Client: The target is an archaeal CoA-binding domain-containing protein: MQKTIAVIGASADRQKFGNKAVRAYKEKGWKVFPVNLKEKEIEGLKCYASILDLPGKPDRVSVYLPPTVTLSLIPELRKAKVKEVILNPGAESDELIAALKKKGIKPIMICSIRAIGVDPDAM

The starting binder is a nanobody: EVQLVESGGGLVQPGGSLTLSCAASGFTIREALMAWYRQAPGKKRELVAYINRRGGTGYMKSVKGRFTISRDNAKNSVYLQMNSLRAEDTAVYYCAAFDLADMEEYWGQGTLVTVSS

A model of the two together, with the target as the first chain:
């Protein structure tokens, strides 16, 4: 019954929130799927080039990408049958929110690290 | 140093065409998301079109069917073909590149397109 999260825009740079999210969810017992186009491994975890490459459907999808990049990924999110995405601070825009809603994907504008009771500044 | 240089802007009559070019240096565009933005006087900068590393594209509603974004990875360049131009297309057009790993954005200096009789 382990909860799963995909971190889209995960980073190997430990100062980036996309890395802090991977570490925070890992510490809280989640199975973490880092998603990054260029990295093979992040924080000791296999990193996937796309949401479509994951071994199963994640319970949570959290995004740390520029809004224009996420716009370009909407077809992949739809193909993966993603119904909700967390847009962390800096990852949202009015255009992206409207486009996600139009395609039946609920955008949730929160910090995914704080959503599990973790202080990002402690990571 | 990453640099994006736009060219091809100018004055054109309504219904005319222009091709904008964006030459990248300091990195290869092959794996980047590339985009064109524009900013008309007194308005917010807005996304016009994007093209991902695999050639998938998206367009703002008002330009779809009139504008075509393309990339040439061998020339490290991105293009915007603008057809059936209208007065409301008048703006400074900017090329942008996005590094998917680190949320880094790179921007060009812009090229002015003026559509006027």
């Amino acid at each position: 019954m382990q909860k799963t999260i995909a971190v889209i825009g995960a980073s190997a740079d430990r100062q980036k929130f996309g890395n802090k999210a991977v570490r925070a969810y890992k510490e809280k017992g989640w199975k973490v799927f880092p998603v990054n186009l260029k990295e093979k491994e992040i924080e000791g975890l296999k990193c996937y080039a796309s949401i479509l490459d994951l071994p199963g459907k994640p319970d949570r999808v959290s995004v740390y990408l520029p809004p224009t990049v996420t716009l370009s990924l909407i077809p992949e999110l739809r193909k993966a049958k993603v119904k909700e995405v967390i847009l962390n601070p800096g990852a949202e825009s009015d255009e992206l929110i409207a486009a996600l809603k139009k395609k039946g994907i609920k955008p949730i504008m929160i910090c995914s690290i704080r959503a599990i009771g973790v202080d990002p500044d402690a990571m | 140093e990453v640099q994006l240089v736009e060219s091809g802007g100018g004055l054109v009559q309504p219904g005319g065409s222009l091709t904008l070019s964006c030459a990248a240096s300091g990195f290869t565009i092959r794996e980047a998301l590339m985009a064109w933005y524009r900013q008309a006087p007194g308005k917010k900068r807005e996304l016009v079109a994007y093209i991902n590393r695999r050639g998938g594209t998206g367009y703002m509603k008002s330009v779809k069917g009139r504008f075509t974004i393309s990339r040439d990875n061998a020339k490290n360049s991105v293009y915007l073909q603008m057809n059936s131009l209208r007065a409301e297309d008048t703006a400074v057009y900017y090329c942008a590149a996005f590094d998917l790993a680190d949320m880094e954005e790179y921007w060009g200096q812009g090229t002015l397109v003026t559509v006027s009789s």

How does it sit?

Consultant: The structures and effects here are a model's predictions, not measurements, and real binding may differ. Numbering runs sequentially along each chain, without an antibody scheme.

The nanobody rests against a target helix. Its CDR2 residue Tyr50 lies on target Thr68, Leu71 and Ser72 and hydrogen bonds to the Leu71 backbone. From the framework, Tyr37 hydrogen bonds to that same threonine and Leu47 leans on it. Binder Leu33 and Phe98 cover target Thr68 and Val69, with Phe98 also reaching Pro66. Binder Arg53, Leu100 and Met103 meet target Leu37, Val69 and Leu65 respectively, and binder Glu104 forms a salt bridge with target Lys16.

Client: Taking that as the parent sequence, what do Y50R and A101F do together?

Consultant: They are predicted to destabilize the complex. Arginine puts a flexible, charged chain where a ring lay against the target helix, while phenylalanine enlarges a CDR3 residue that only grazed target Asn36. The mutant has no reliable pose, and neither replacement can be blamed alone.

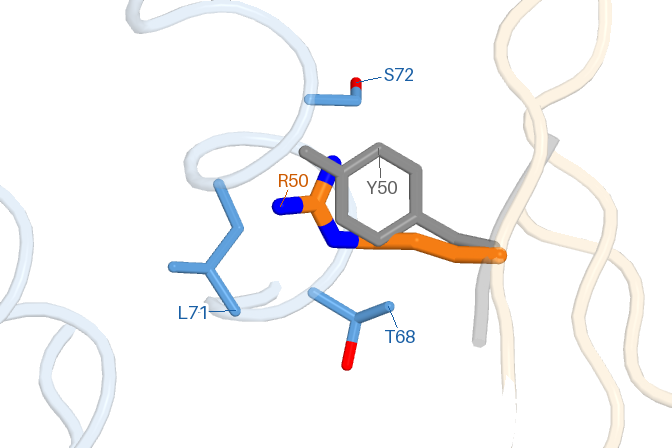
Y50R beside target Thr68, Leu71 and Ser72, with the old side chain gray, the new one orange and target residues blue. In every panel, a dashed line is a polar contact in that particular model; a bond that most other predictions lack is treated as absent in the text.

Client: And Y50N alone?

Consultant: This too is predicted to destabilize the complex. Its placement is uncertain, but a short amide probably cannot cover target Thr68, Leu71 and Ser72 as tyrosine does.

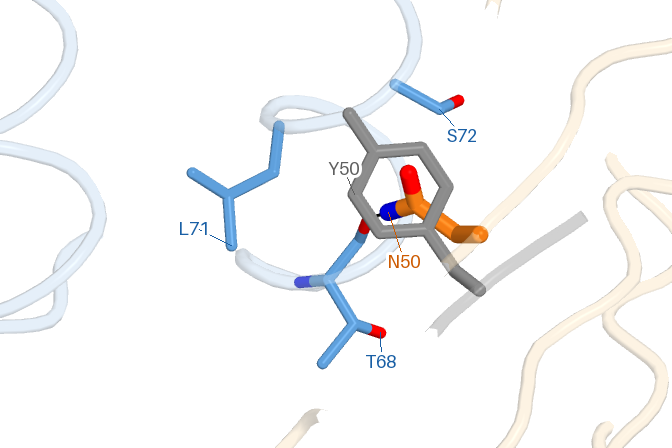
Y50N with target Thr68, Leu71 and Ser72.

Client: What about L100F with A101S in CDR3?

Consultant: The prediction is a less stable complex. The leucine on target Val69 becomes a bulkier ring, and its neighbor gains a hydroxyl. Without a dependable pose, the contacts cannot say which matters.

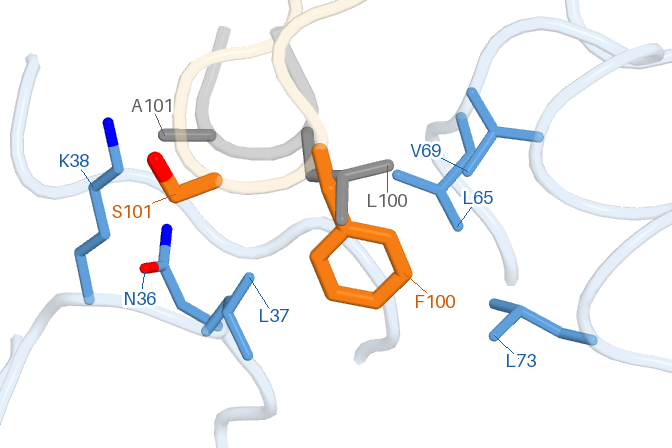
L100F and A101S near target Asn36, Leu37, Lys38 and Val69.

Client: And A101L?

Consultant: That is predicted to stabilize the complex, and it enters the parent sequence. Where alanine hardly reached target Asn36, leucine rests on target Leu37 and Lys38. The gain plausibly comes from burying nonpolar surface, which even lysine offers along its carbon chain.

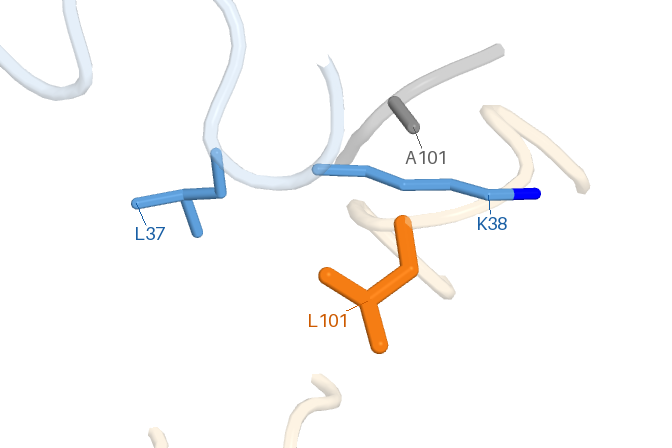
A101L with target Leu37 and Lys38, the old binder laid onto the new pose.

Client: How does M103L with E105W fare?

Consultant: The pair is predicted to stabilize the complex greatly, and both carry forward. Binder Glu105 only skimmed target Pro66, whereas tryptophan lies against it, and aromatic faces generally suit proline rings. Binder Met103, which by now touched target Gly9 and made a backbone hydrogen bond to Lys16, becomes a leucine with only glancing contacts.

Elsewhere, binder Glu31 meets target Leu37, and binder Asn52 touches target Ser72 and hydrogen bonds to its backbone. Binder Phe98 leaves target Thr68, Leu100 leaves target Val69, and Asp102 loses a salt bridge to target Lys38. Tryptophan is a tempting explanation, but its share is not isolated.

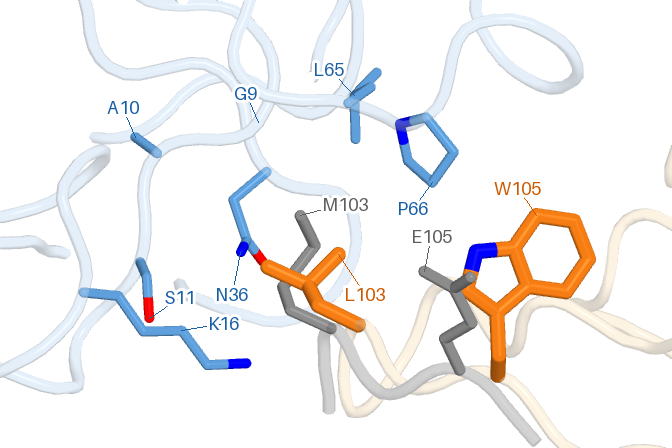
M103L and E105W near target Gly9, Lys16, Leu65 and Pro66.

Client: What happens with E31I and Y50T?

Consultant: They are predicted to destabilize the complex severely. Isoleucine does not hold the contact with target Leu37, nor threonine those with the helix. Hydrogen bonds from binder Tyr37 and Asn52 also disappear. Binder Asp102 regains target Lys38 and Leu103 settles on target Gly9, apparently too little compensation.

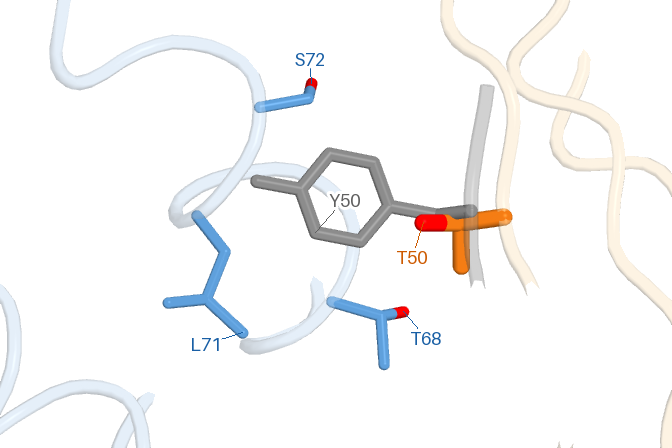
Y50T with target Thr68, Leu71 and Ser72.

Client: And E31N with L103M?

Consultant: This mutant is predicted to stabilize the complex and becomes the parent sequence. In CDR1, asparagine keeps the contact with target Leu37 while shedding a charge. The restored methionine fits against target Gly9 and Leu65, which leucine merely brushed. Its longer, unbranched chain may reach better, though either replacement could contribute.

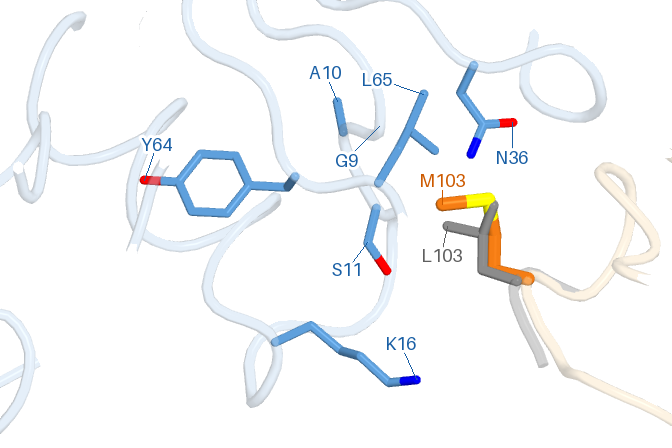
L103M near target Gly9, Lys16, Tyr64 and Leu65.

Client: What does N52W do in CDR2?

Consultant: Strong destabilization is predicted. Tryptophan touches target Val69, Ser72 and Leu73, but gives up asparagine's hydrogen bond to the Ser72 backbone. A compact, well-placed polar group seems worth more here than broader contact.

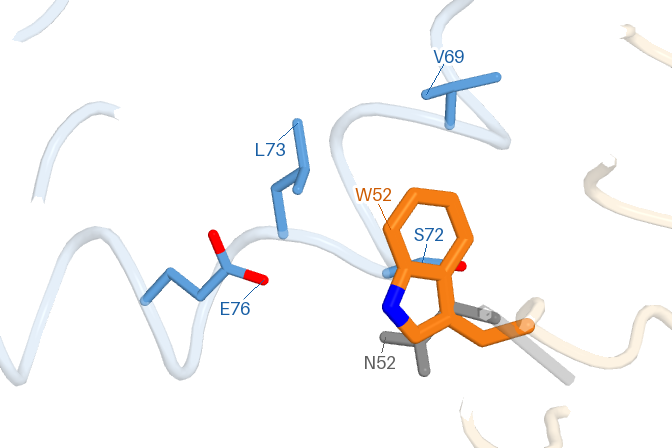
N52W with target Val69, Ser72, Leu73 and Glu76.

Client: And L100V?

Consultant: It is predicted to destabilize the complex sharply. Binder Leu100 now lies on target Leu37, and so does valine, so the contacts do not explain the loss. The shorter chain, branched nearer the backbone, might fill the space less well or alter the loop.

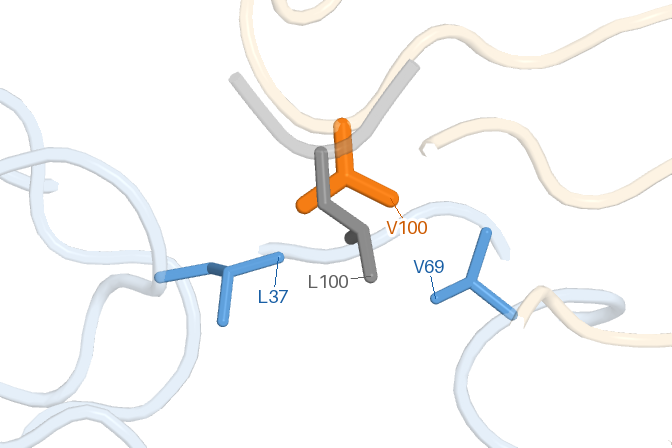
L100V with target Leu37 and Val69.

Client: How about R54E with F98Y?

Consultant: Together they are predicted to destabilize the complex. Binder Arg54 forms a salt bridge with target Glu76, and glutamate instead brings two negative charges together. Tyrosine keeps phenylalanine's contacts with target Pro66 and Val69, while binder Met103 loses target Leu65. Repulsion is a likely factor, but the added hydroxyl may also cost something.

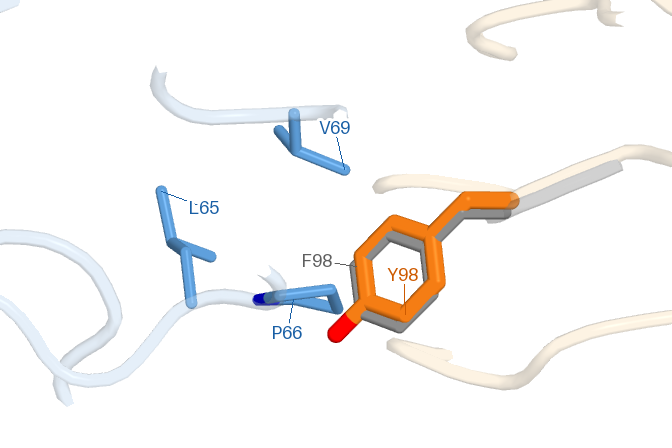
F98Y with target Leu65, Pro66 and Val69.

Client: What of Y50A with L101Y?

Consultant: A much less stable complex is predicted, with no trustworthy pose. Alanine removes the ring from the target helix, while tyrosine replaces the leucine fitted against target Leu37 and Lys38. This mutant cannot separate the two effects.

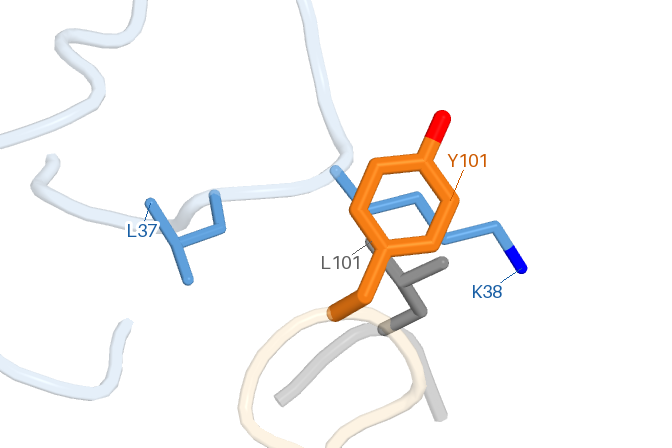
L101Y with target Leu37 and Lys38.

Client: And Y50A by itself?

Consultant: It is also predicted to destabilize the complex heavily, again leaving the pose unresolved. A methyl group presumably cannot span target Thr68, Leu71 and Ser72. This replacement suffices for a large loss, so the effect of L101Y remains unknown.

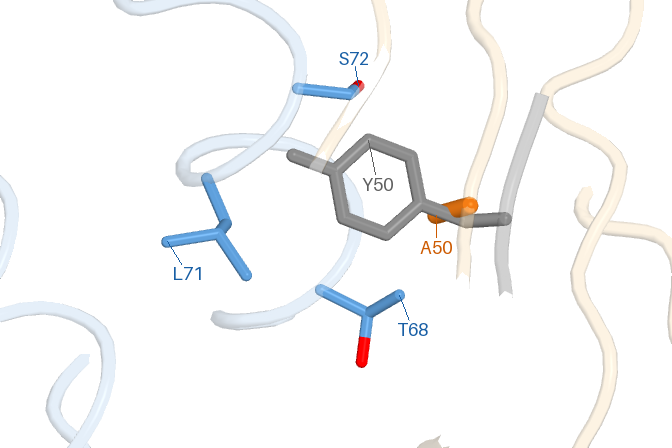
Y50A with target Thr68, Leu71 and Ser72.

Client: What about N31T and L33V, both in CDR1?

Consultant: Predicted stability is about unchanged, and the parent sequence stays. Threonine still meets target Leu37. Valine keeps target Val69 and trades Thr68 for Ser72, while binder Trp105 picks up target Thr68, so contact appears to be redistributed.

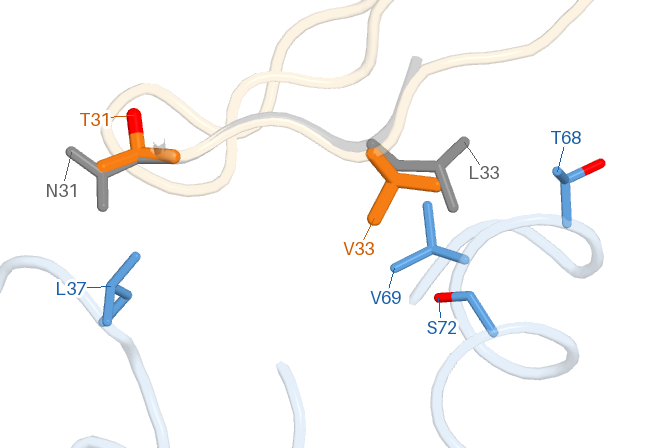
L33V and N31T with target Leu37, Thr68, Val69 and Ser72.

Client: How does Y50N behave in the current parent sequence?

Consultant: Here it is predicted to destabilize the complex greatly, and the binder cannot be placed with confidence. The contacts gained elsewhere apparently do not make up for losing tyrosine on the helix.

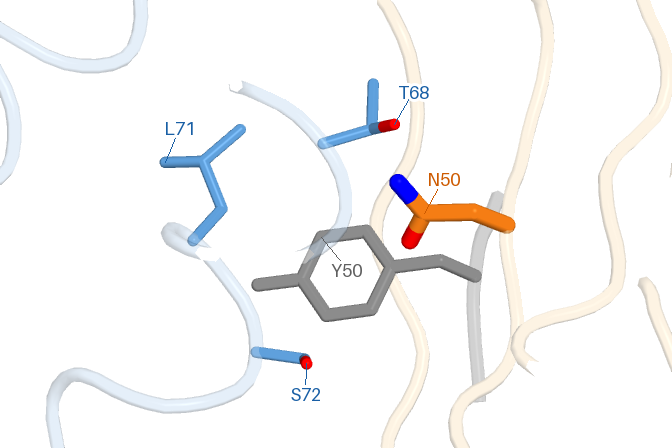
Y50N beside target Thr68, Leu71 and Ser72.

Client: And N31T alone?

Consultant: It is predicted to leave stability much as it is, and is not carried forward. Both small, neutral side chains rest on target Leu37. Since the double mutant is also level, L33V looks tolerated too, at least alongside threonine.

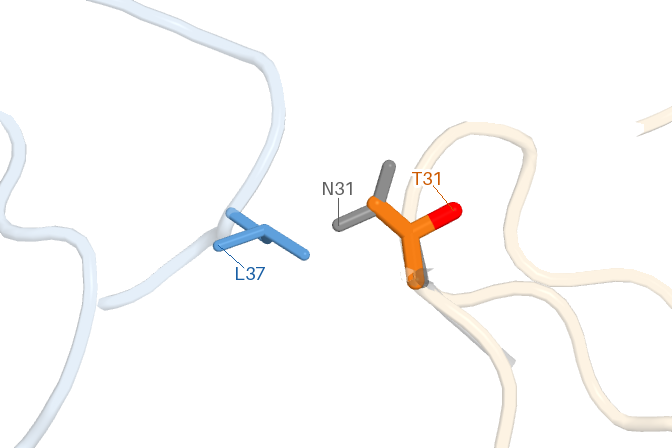
N31T with target Leu37.

Client: What do Y50H and F98L do?

Consultant: They are predicted to destabilize the complex substantially. Histidine offers the helix a smaller, more polar ring, and leucine removes the aromatic face over target Pro66 and Val69. No reliable pose emerges, and either change could be responsible.

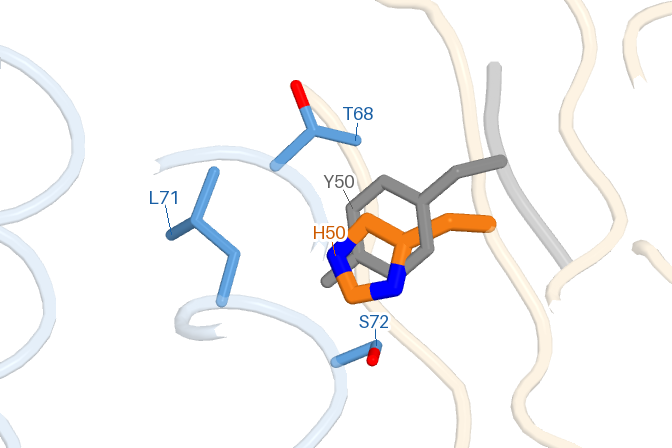
Y50H with target Thr68, Leu71 and Ser72.

Client: And N52L?

Consultant: The prediction is a large destabilization, with an uncertain pose. Leucine is close to asparagine in size, but its side chain cannot hydrogen bond to the backbone of target Ser72. Together with N52W, this suggests that the bond matters beyond size alone.

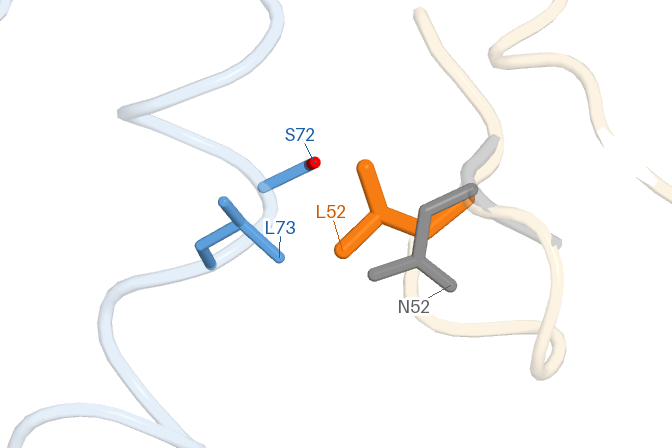
N52L with target Ser72 and Leu73, the mutant laid onto the earlier design's pose.

Client: How about L33F with M103T?

Consultant: This pair is predicted to destabilize the complex strongly. Phenylalanine keeps target Thr68 and Val69 and adds Ser72, but binder Tyr50 loses target Thr68, perhaps through crowding. Threonine exchanges methionine's contacts with target Gly9 and Leu65 for a hydrogen bond to target Lys16. The two costs cannot be separated.

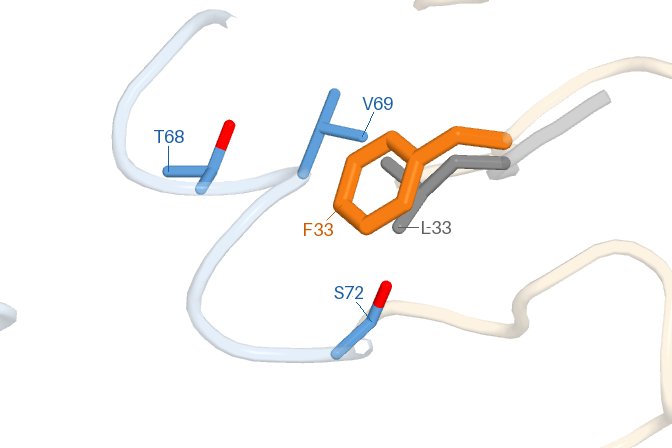
L33F with target Thr68, Val69 and Ser72.

Client: Which design ranks best overall?

Consultant: The one carrying E31N, A101L and E105W, with methionine back at position 103. It is predicted to form a far more stable complex than the start, and its interface is modelled with confidence: EVQLVESGGGLVQPGGSLTLSCAASGFTIRNALMAWYRQAPGKKRELVAYINRRGGTGYMKSVKGRFTISRDNAKNSVYLQMNSLRAEDTAVYYCAAFDLLDMEWYWGQGTLVTVSS

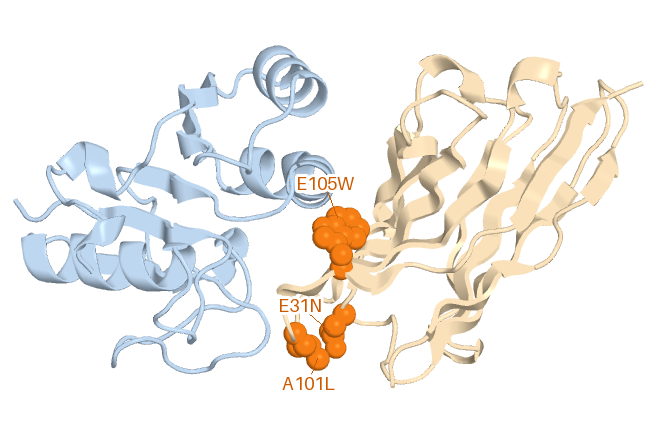
The whole final complex, target pale blue and binder pale orange, with side chains that differ from the start as orange spheres.

Client: So what does this target want from a binder?

Consultant: Along the target helix, the predictions favor binder Tyr50 across Thr68, Leu71 and Ser72, and binder Asn52 bonded to the Ser72 backbone. Binder Leu33, Tyr37 and Leu47 surround target Thr68, and positive Arg54 complements target Glu76, though these roles are not tested singly.

On the target's loops, they favor nonpolar cover from CDR3: leucines at 100 and 101 around target Leu37 and, on the evidence of paired replacements, Phe98 and Trp105 on target Pro66 and Met103 by target Gly9 and Leu65. Binder position 31 accepts asparagine or threonine.

They argue against replacing Tyr50 with smaller or charged residues, putting hydrophobic side chains at 52 or shortening Leu100 to valine. Less certainly, they disfavor added bulk at 33 and a negative charge facing target Glu76.